Researcher: The target is a DUF3194 domain-containing protein from the TACK group: MPNVEEMLKKVQEATINYLMGLVQPKELIDACVSLSFEDGVLNVEVEVSLHETSLKKPTEIAKKVAQYALDLFDNIWREGLERGSLNKDGKKGQENSHNQPPEQ

The starting minibinder is: SPEVYPLAASRERLPDGGTLYTILFLVIDDGRPRLLLVEIYRAPDNMTLRFRLGFSDVPDADPATRARVRAQRALIEAEEDDQ

Folding the sequences together gives this model.
Amino acid sequence: MPNVEEMLKKVQEATINYLMGLVQPKELIDACVSLSFEDGVLNVEVEVSLHETSLKKPTEIAKKVAQYALDLFDNIWREGLERGSLNKDGKKGQENSHNQPPEQ
Amino acid sequence: SPEVYPLAASRERLPDGGTLYTILFLVIDDGRPRLLLVEIYRAPDNMTLRFRLGFSDVPDADPATRARVRAQRALIEAEEDDQ
Repeated sequence: MPNVEEMLKKVQEATINYLMGLVQPKELIDACVSLSFEDGVLNVEVEVSLHETSLKKPTEIAKKVAQYALDLFDNIWREGLERGSLNKDGKKGQENSHNQPPEQ
Repeated sequence: SPEVYPLAASRERLPDGGTLYTILFLVIDDGRPRLLLVEIYRAPDNMTLRFRLGFSDVPDADPATRARVRAQRALIEAEEDDQ
């Protein structure tokens, strides 16, 4: 199974960079992103505050950041599951020839 | 596009057993310097990470931070002349 702690760190670093690419420093007042993994699900909460002169909508930025984090986590998670089942196509899982004494 | 330079970083253990990473950046946008404070909280079980970004103005910073900004800007000017 994937190392969730390492995955969260990777997602966090990438999410910070993504957020900073969506806003100019002069328009960003504050942003807060929380990533938590519970019961096999990543929960993402994003809050963004922009200067009143910004033409961007804080809620749209927050949505983009949250979706980015979720998509990245899912990609890393899926890659980990595929490797755990034998580098993808389940070929190492072909210990199944050993795990199935009764030939079907 | 904005330029971003690290000025200081710290790591400390919190009373709840979690860890707080703090990183201070100098951000220059259109020649205007600002400070960006990034706080990264890691919960004790490592299953919750939270980061917060906050901007502030250089003149409002403590003297040591203002000195770091001045030193960093001098480095930038030297590198620009070299390029």

Modeller: Every structure and binding verdict here is a prediction from a modelled interface, not a measurement.

Researcher: What does P to A at binder position 2 do?

Modeller: This loop proline rests against target P25. Predicted binding is unchanged, so the starting design remains the current lead. Neither A2 nor binder V27 holds on to P25, suggesting those contacts are dispensable.

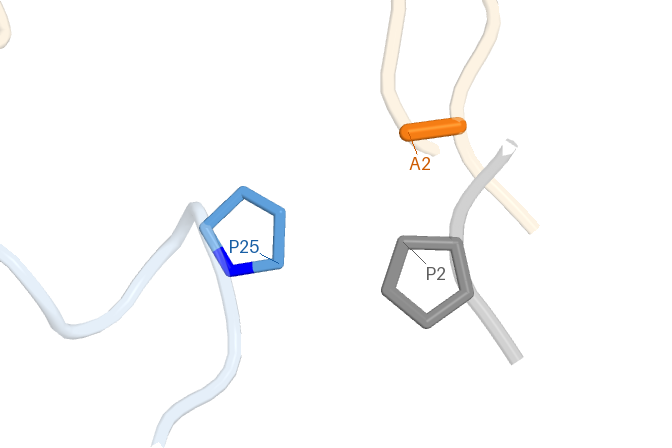
P to A at position 2 near target P25, with the old side chain gray, the new orange and the target blue. Each close-up shows one of several predicted models, with close polar atoms joined by dashes; the text goes by what most predictions agree on, which may be fewer bonds.

Researcher: And F to A at position 51, in strand 4?

Modeller: F51 touches target Q12, I16 and V33. The modelled interface improves, making this the current lead. Alanine keeps Q12, I16 and a backbone hydrogen bond to V33; a smaller side chain may let the paired strands settle together.

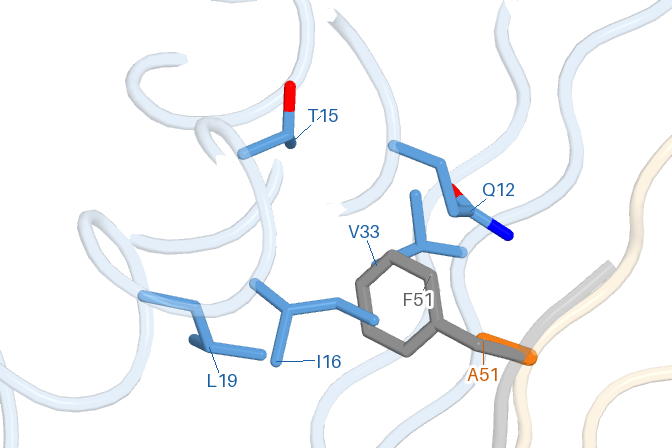
F to A at position 51, with target Q12, I16 and V33.

Researcher: What about L to I at position 53 with F to L at position 55?

Modeller: Along strand 4, L53 meets target I16 and M20, while F55 meets M20, P25 and L28. The candidate is about as likely to bind, by the model, and is not kept. Both positions lose target M20, but binder L36 picks it up, perhaps compensating.

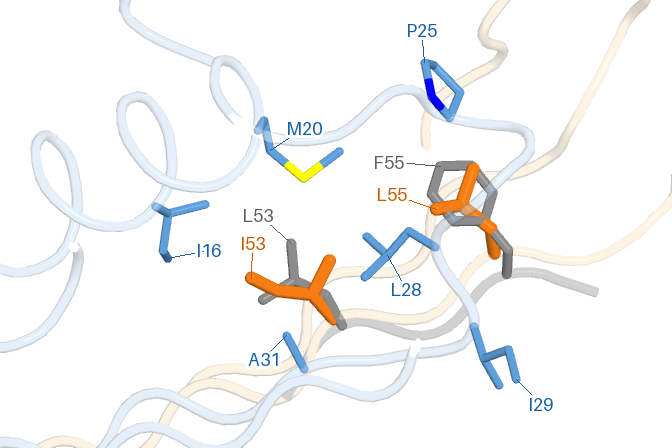
L to I at position 53 and F to L at position 55, with target I16, M20 and P25.

Researcher: Suppose those hydrophobic contacts are instead altered by L to F at position 53 and F to R at position 55?

Modeller: Predicted binding is greatly reduced. F53 reaches more target residues, but R55 gives up M20 and L28, and binder P2 and R34 lose target P25. Crowding, or charge on a nonpolar patch, could outweigh new polar contacts, including a salt bridge from binder R52 to target D30.

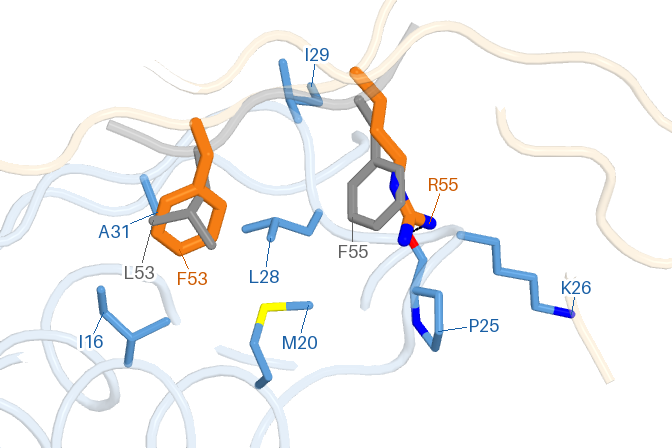
L to F at position 53 and F to R at position 55, with target M20, P25 and L28.

Researcher: How does P to Y at position 2 fare, where proline touches target P25?

Modeller: The modelled interface holds level, and the current lead stays. Tyrosine also lies against P25, so its larger ring apparently adds little.

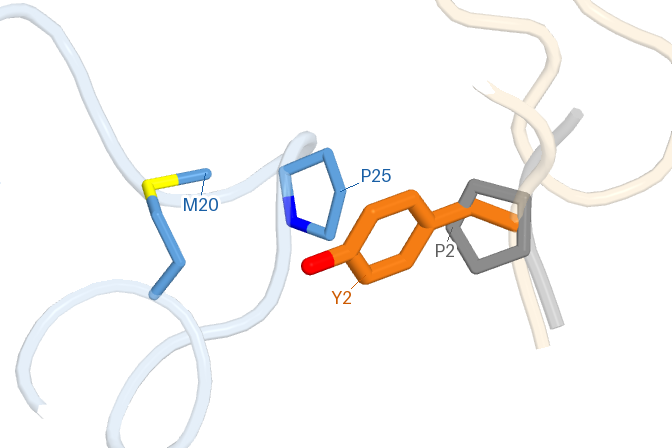
P to Y at position 2, with target M20 and P25.

Researcher: And R to W at position 34 with A to L at position 51?

Modeller: R34, in strand 3, hydrogen-bonds to the target's P25 backbone, and A51 touches Q12 and I16. This candidate is far less likely to bind, by the model. No reliable binding arrangement emerges; either bulky replacement could be responsible.

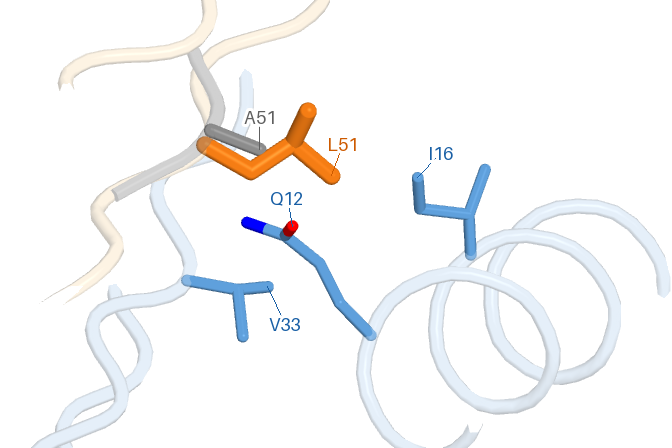
A to L at position 51, with target Q12, I16 and V33.

Researcher: What happens with L to R at position 53?

Modeller: Leucine sits against target I16 and M20. The modelled interface deteriorates sharply, and the binder's placement becomes uncertain. Burying a charge among those hydrophobic helix residues is probably costly.

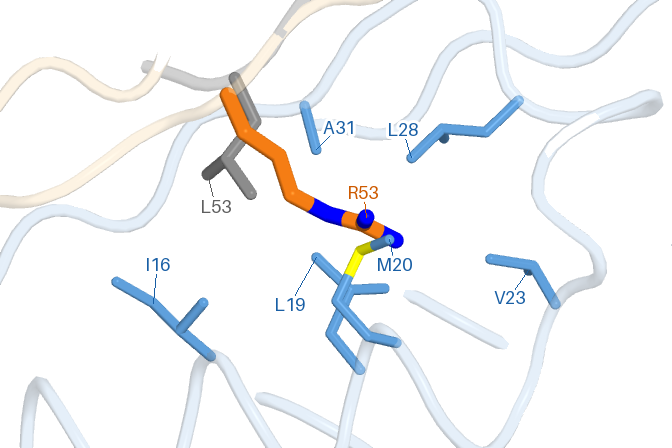
L to R at position 53, overlaid on the current lead's pose near target I16 and M20.

Researcher: What about M to A at position 47 with F to Y at position 55?

Modeller: Loop residue M47 touches target V4, and F55 covers M20, P25 and L28. Predicted binding is much reduced, with no trustworthy structure to inspect. Trimming methionine or bringing a hydroxyl to the nonpolar patch might explain it.

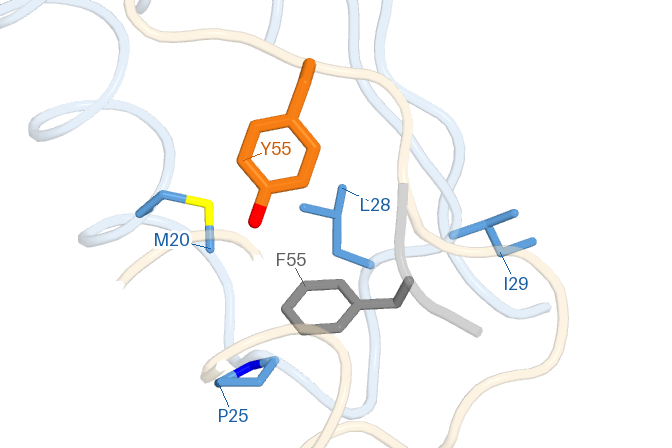
F to Y at position 55, overlaid on the current lead's pose near target M20, P25 and L28.

Researcher: And R to Y at position 50 with A to M at position 51?

Modeller: R50 lies across target C32 and S34, while A51 faces Q12 and I16. The modelled interface deteriorates greatly. Y50 loses S34, M51 adds side-chain contact with V33, and binder L49 loses target K9. Bulk at 51 may disturb the strand, though the mutations are not separated.

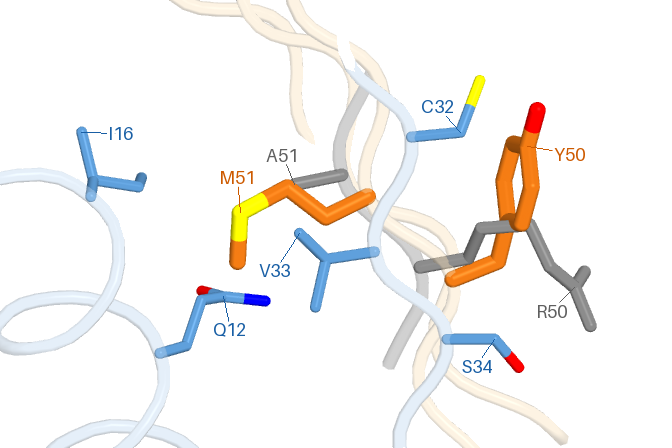
R to Y at position 50 and A to M at position 51, with target I16, C32, V33 and S34.

Researcher: How about R to Q at position 42 with N to D at position 46?

Modeller: Both engage target E5, R42 by a salt bridge from strand 3 and N46 by a hydrogen bond from the loop. Predicted binding is essentially unchanged, so neither mutation is kept. Q42 hydrogen-bonds to E5, and D46 puts a like charge beside it, suggesting loose charge requirements here.

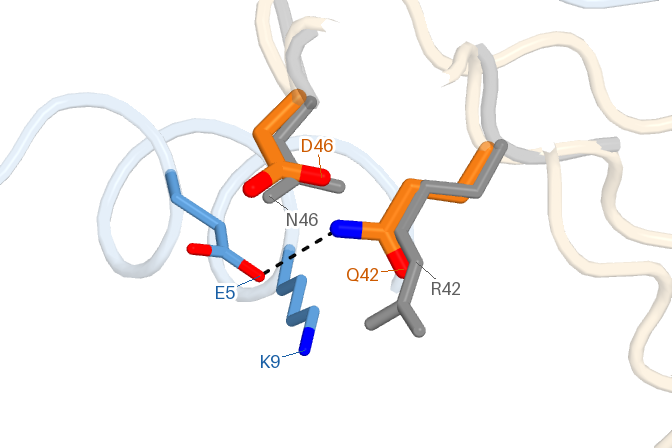
R to Q at position 42 and N to D at position 46, with target E5 and K9.

Researcher: What about N to G at position 46 with F to M at position 55?

Modeller: N46 bonds to target E5, and F55 meets M20, P25 and L28. This candidate is more likely to bind, by the model, and becomes the current lead. G46 only grazes the target, M55 retains P25 and L28, and binder M47 gains target E5. Glycine may relax the loop, or flexible methionine may fit better; neither is isolated.

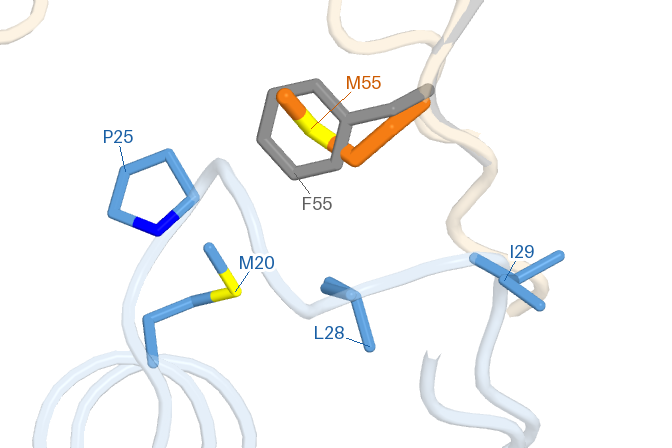
F to M at position 55, with target M20, P25 and L28.

Researcher: And R to E at position 42 with M to K at position 47?

Modeller: R42 pairs with target E5 near K9, and M47 touches V4, E5 and F37. The modelled interface is comparable, leaving the current lead in place. K47 keeps only its backbone bond to F37, while E42 pairs with K9. With opposite target charges nearby, position 42 seems to trade one attraction for another.

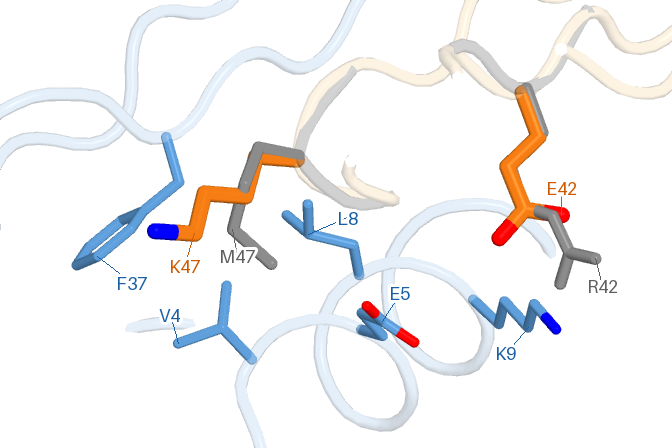
R to E at position 42 and M to K at position 47, with target V4, E5, K9 and F37.

Researcher: What does D to M at position 29 do alongside M to V at position 47?

Modeller: D29, in strand 2, touches target P25; M47 reaches V4, E5 and F37. Predicted binding is sharply reduced. M29 adds target Q24, and V47 retains just the backbone bond. Lysine loses the same contacts in the previous candidate without an overall penalty, so the cause is unclear.

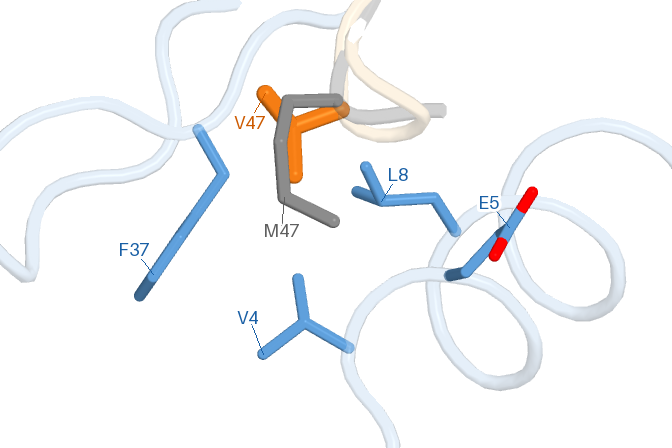
M to V at position 47, with target V4, E5 and F37.

Researcher: And D to E at position 29, where aspartate meets target P25?

Modeller: Predicted binding stays about level, and aspartate is retained. The longer glutamate also reaches target K26 and hydrogen-bonds to its backbone, perhaps gaining too little to repay its lost flexibility.

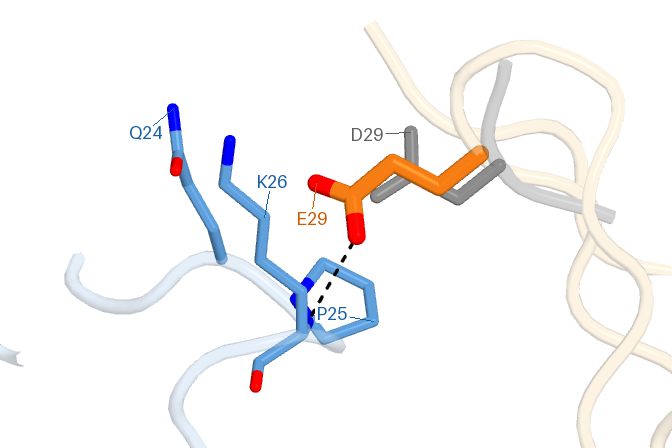
D to E at position 29, with target Q24, P25 and K26.

Researcher: How about G to Q at position 46 with R to A at position 50?

Modeller: G46 skims target E5 and L8, and R50 now hydrogen-bonds to S34. By the model, this candidate is much less likely to bind, and it cannot be placed reliably. A stiffer loop or the missing arginine could be the cause.

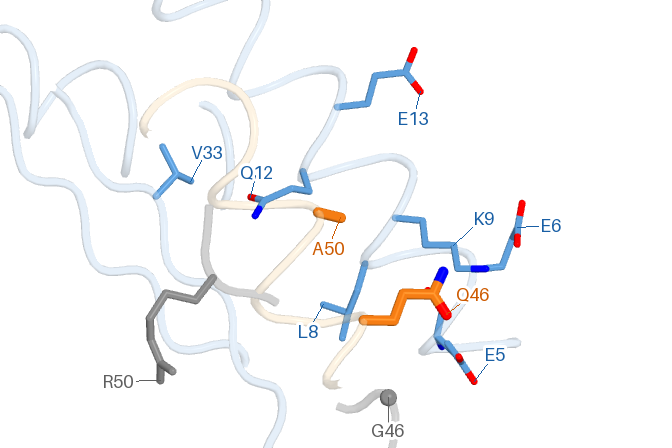
G to Q at position 46 and R to A at position 50, overlaid on the current lead's pose with target E5, L8 and V33.

Researcher: What happens with D to G at position 29?

Modeller: Aspartate leans on target P25. The modelled interface deteriorates. Glycine makes no lasting target contact and may also loosen strand 2, being a poor strand former.

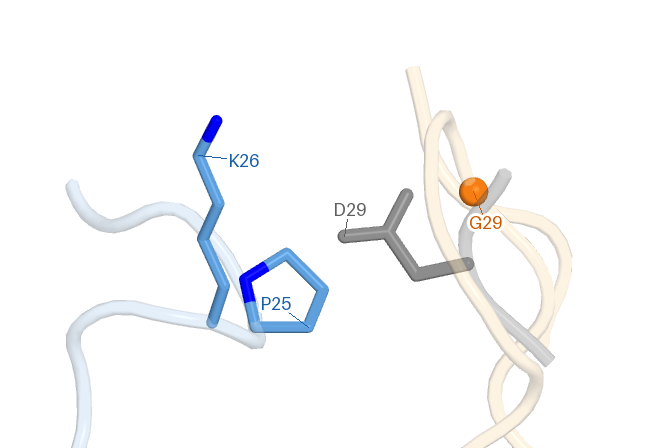
D to G at position 29, with target P25 and K26.

Researcher: And M to A at position 47 with M to Y at position 55?

Modeller: M47 contacts target V4, E5 and F37; M55 contacts P25 and L28. Predicted binding is reduced by a wide margin. A47 loses its side-chain contacts, while Y55 gains target M20 but loses the backbone bond to I29. Both ends of the strand pairing may suffer.

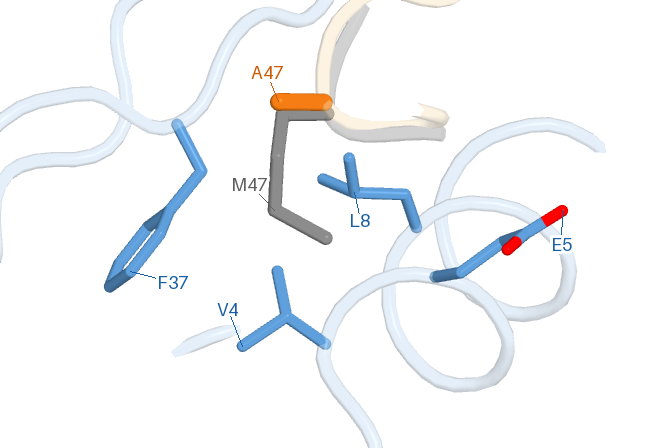
M to A at position 47, with target V4, E5 and F37.

Researcher: What about A to L at position 51 alone?

Modeller: A51 touches target I16 and bonds to V33's backbone. The modelled interface deteriorates severely. Leucine adds side-chain contact with V33, but binder L53 loses target I16 and M20. Bulk here probably lifts that neighbour off the helix.

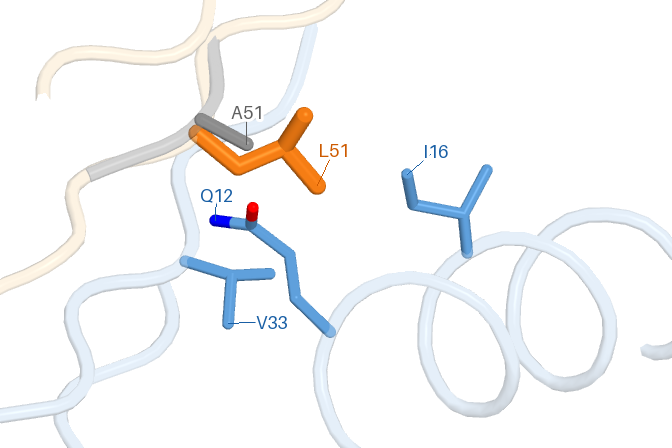
A to L at position 51, with target Q12, I16 and V33.

Researcher: And R to E at position 32 with G to V at position 54?

Modeller: Binder R32, in strand 3, has no stable target contact, and G54, in strand 4, only brushes target I29 and D30. Predicted binding is improved, and both mutations are kept. Neither new residue adds contacts, but binder R34 now rests against target P25 and K26, and binder R52 against target C32. The effect looks indirect: valine may steady the strand, though E32 could contribute.

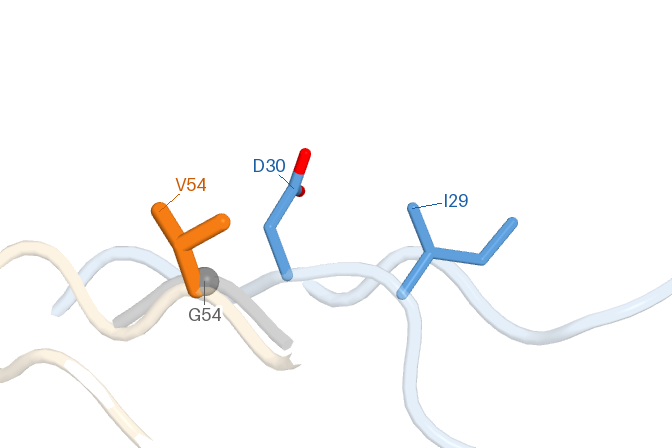
G to V at position 54, with target I29 and D30.

Researcher: Which design is best overall?

Modeller: That last candidate, carrying E32, G46, A51, V54 and M55, is far more likely to bind than the start, by the model, and its interface is confidently predicted: SPEVYPLAASRERLPDGGTLYTILFLVIDDGEPRLLLVEIYRAPDGMTLRARLVMSDVPDADPATRARVRAQRALIEAEEDDQ

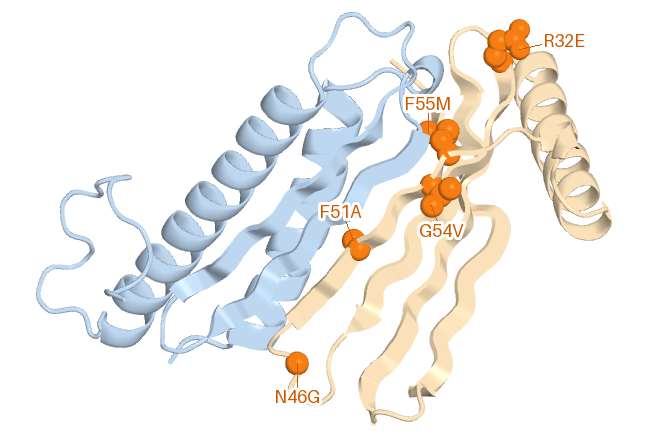
The final complex, with the target pale blue, the binder pale orange and side chains differing from the start as orange spheres.

Researcher: What does this target want from a binder?

Modeller: The predictions favor a strand paired with the target's own, with backbone bonds from binder positions 47, 49, 51, 53 and 55 to target F37, L35, V33, A31 and I29. They favor small alanine at 51, leucine or isoleucine at 53 against target I16, and a hydrophobic residue such as methionine at 55 against target P25 and L28.

The best design also keeps L49, never varied, against target L8, K9 and Q12, along with M47 and R50, whose individual roles are unresolved. Its loop glycine at 46 and strand valine at 54 are supported only as parts of paired mutations. Positions 2 and 42 appear tolerant, and either acidic residue suits 29.

The predictions disfavor bulk at 51, arginine at 53 and glycine at 29. Arginine or tyrosine at 55 also looks risky, though neither appears alone. Added contacts do not reliably improve predicted binding; letting the strand sit comfortably seems to matter more.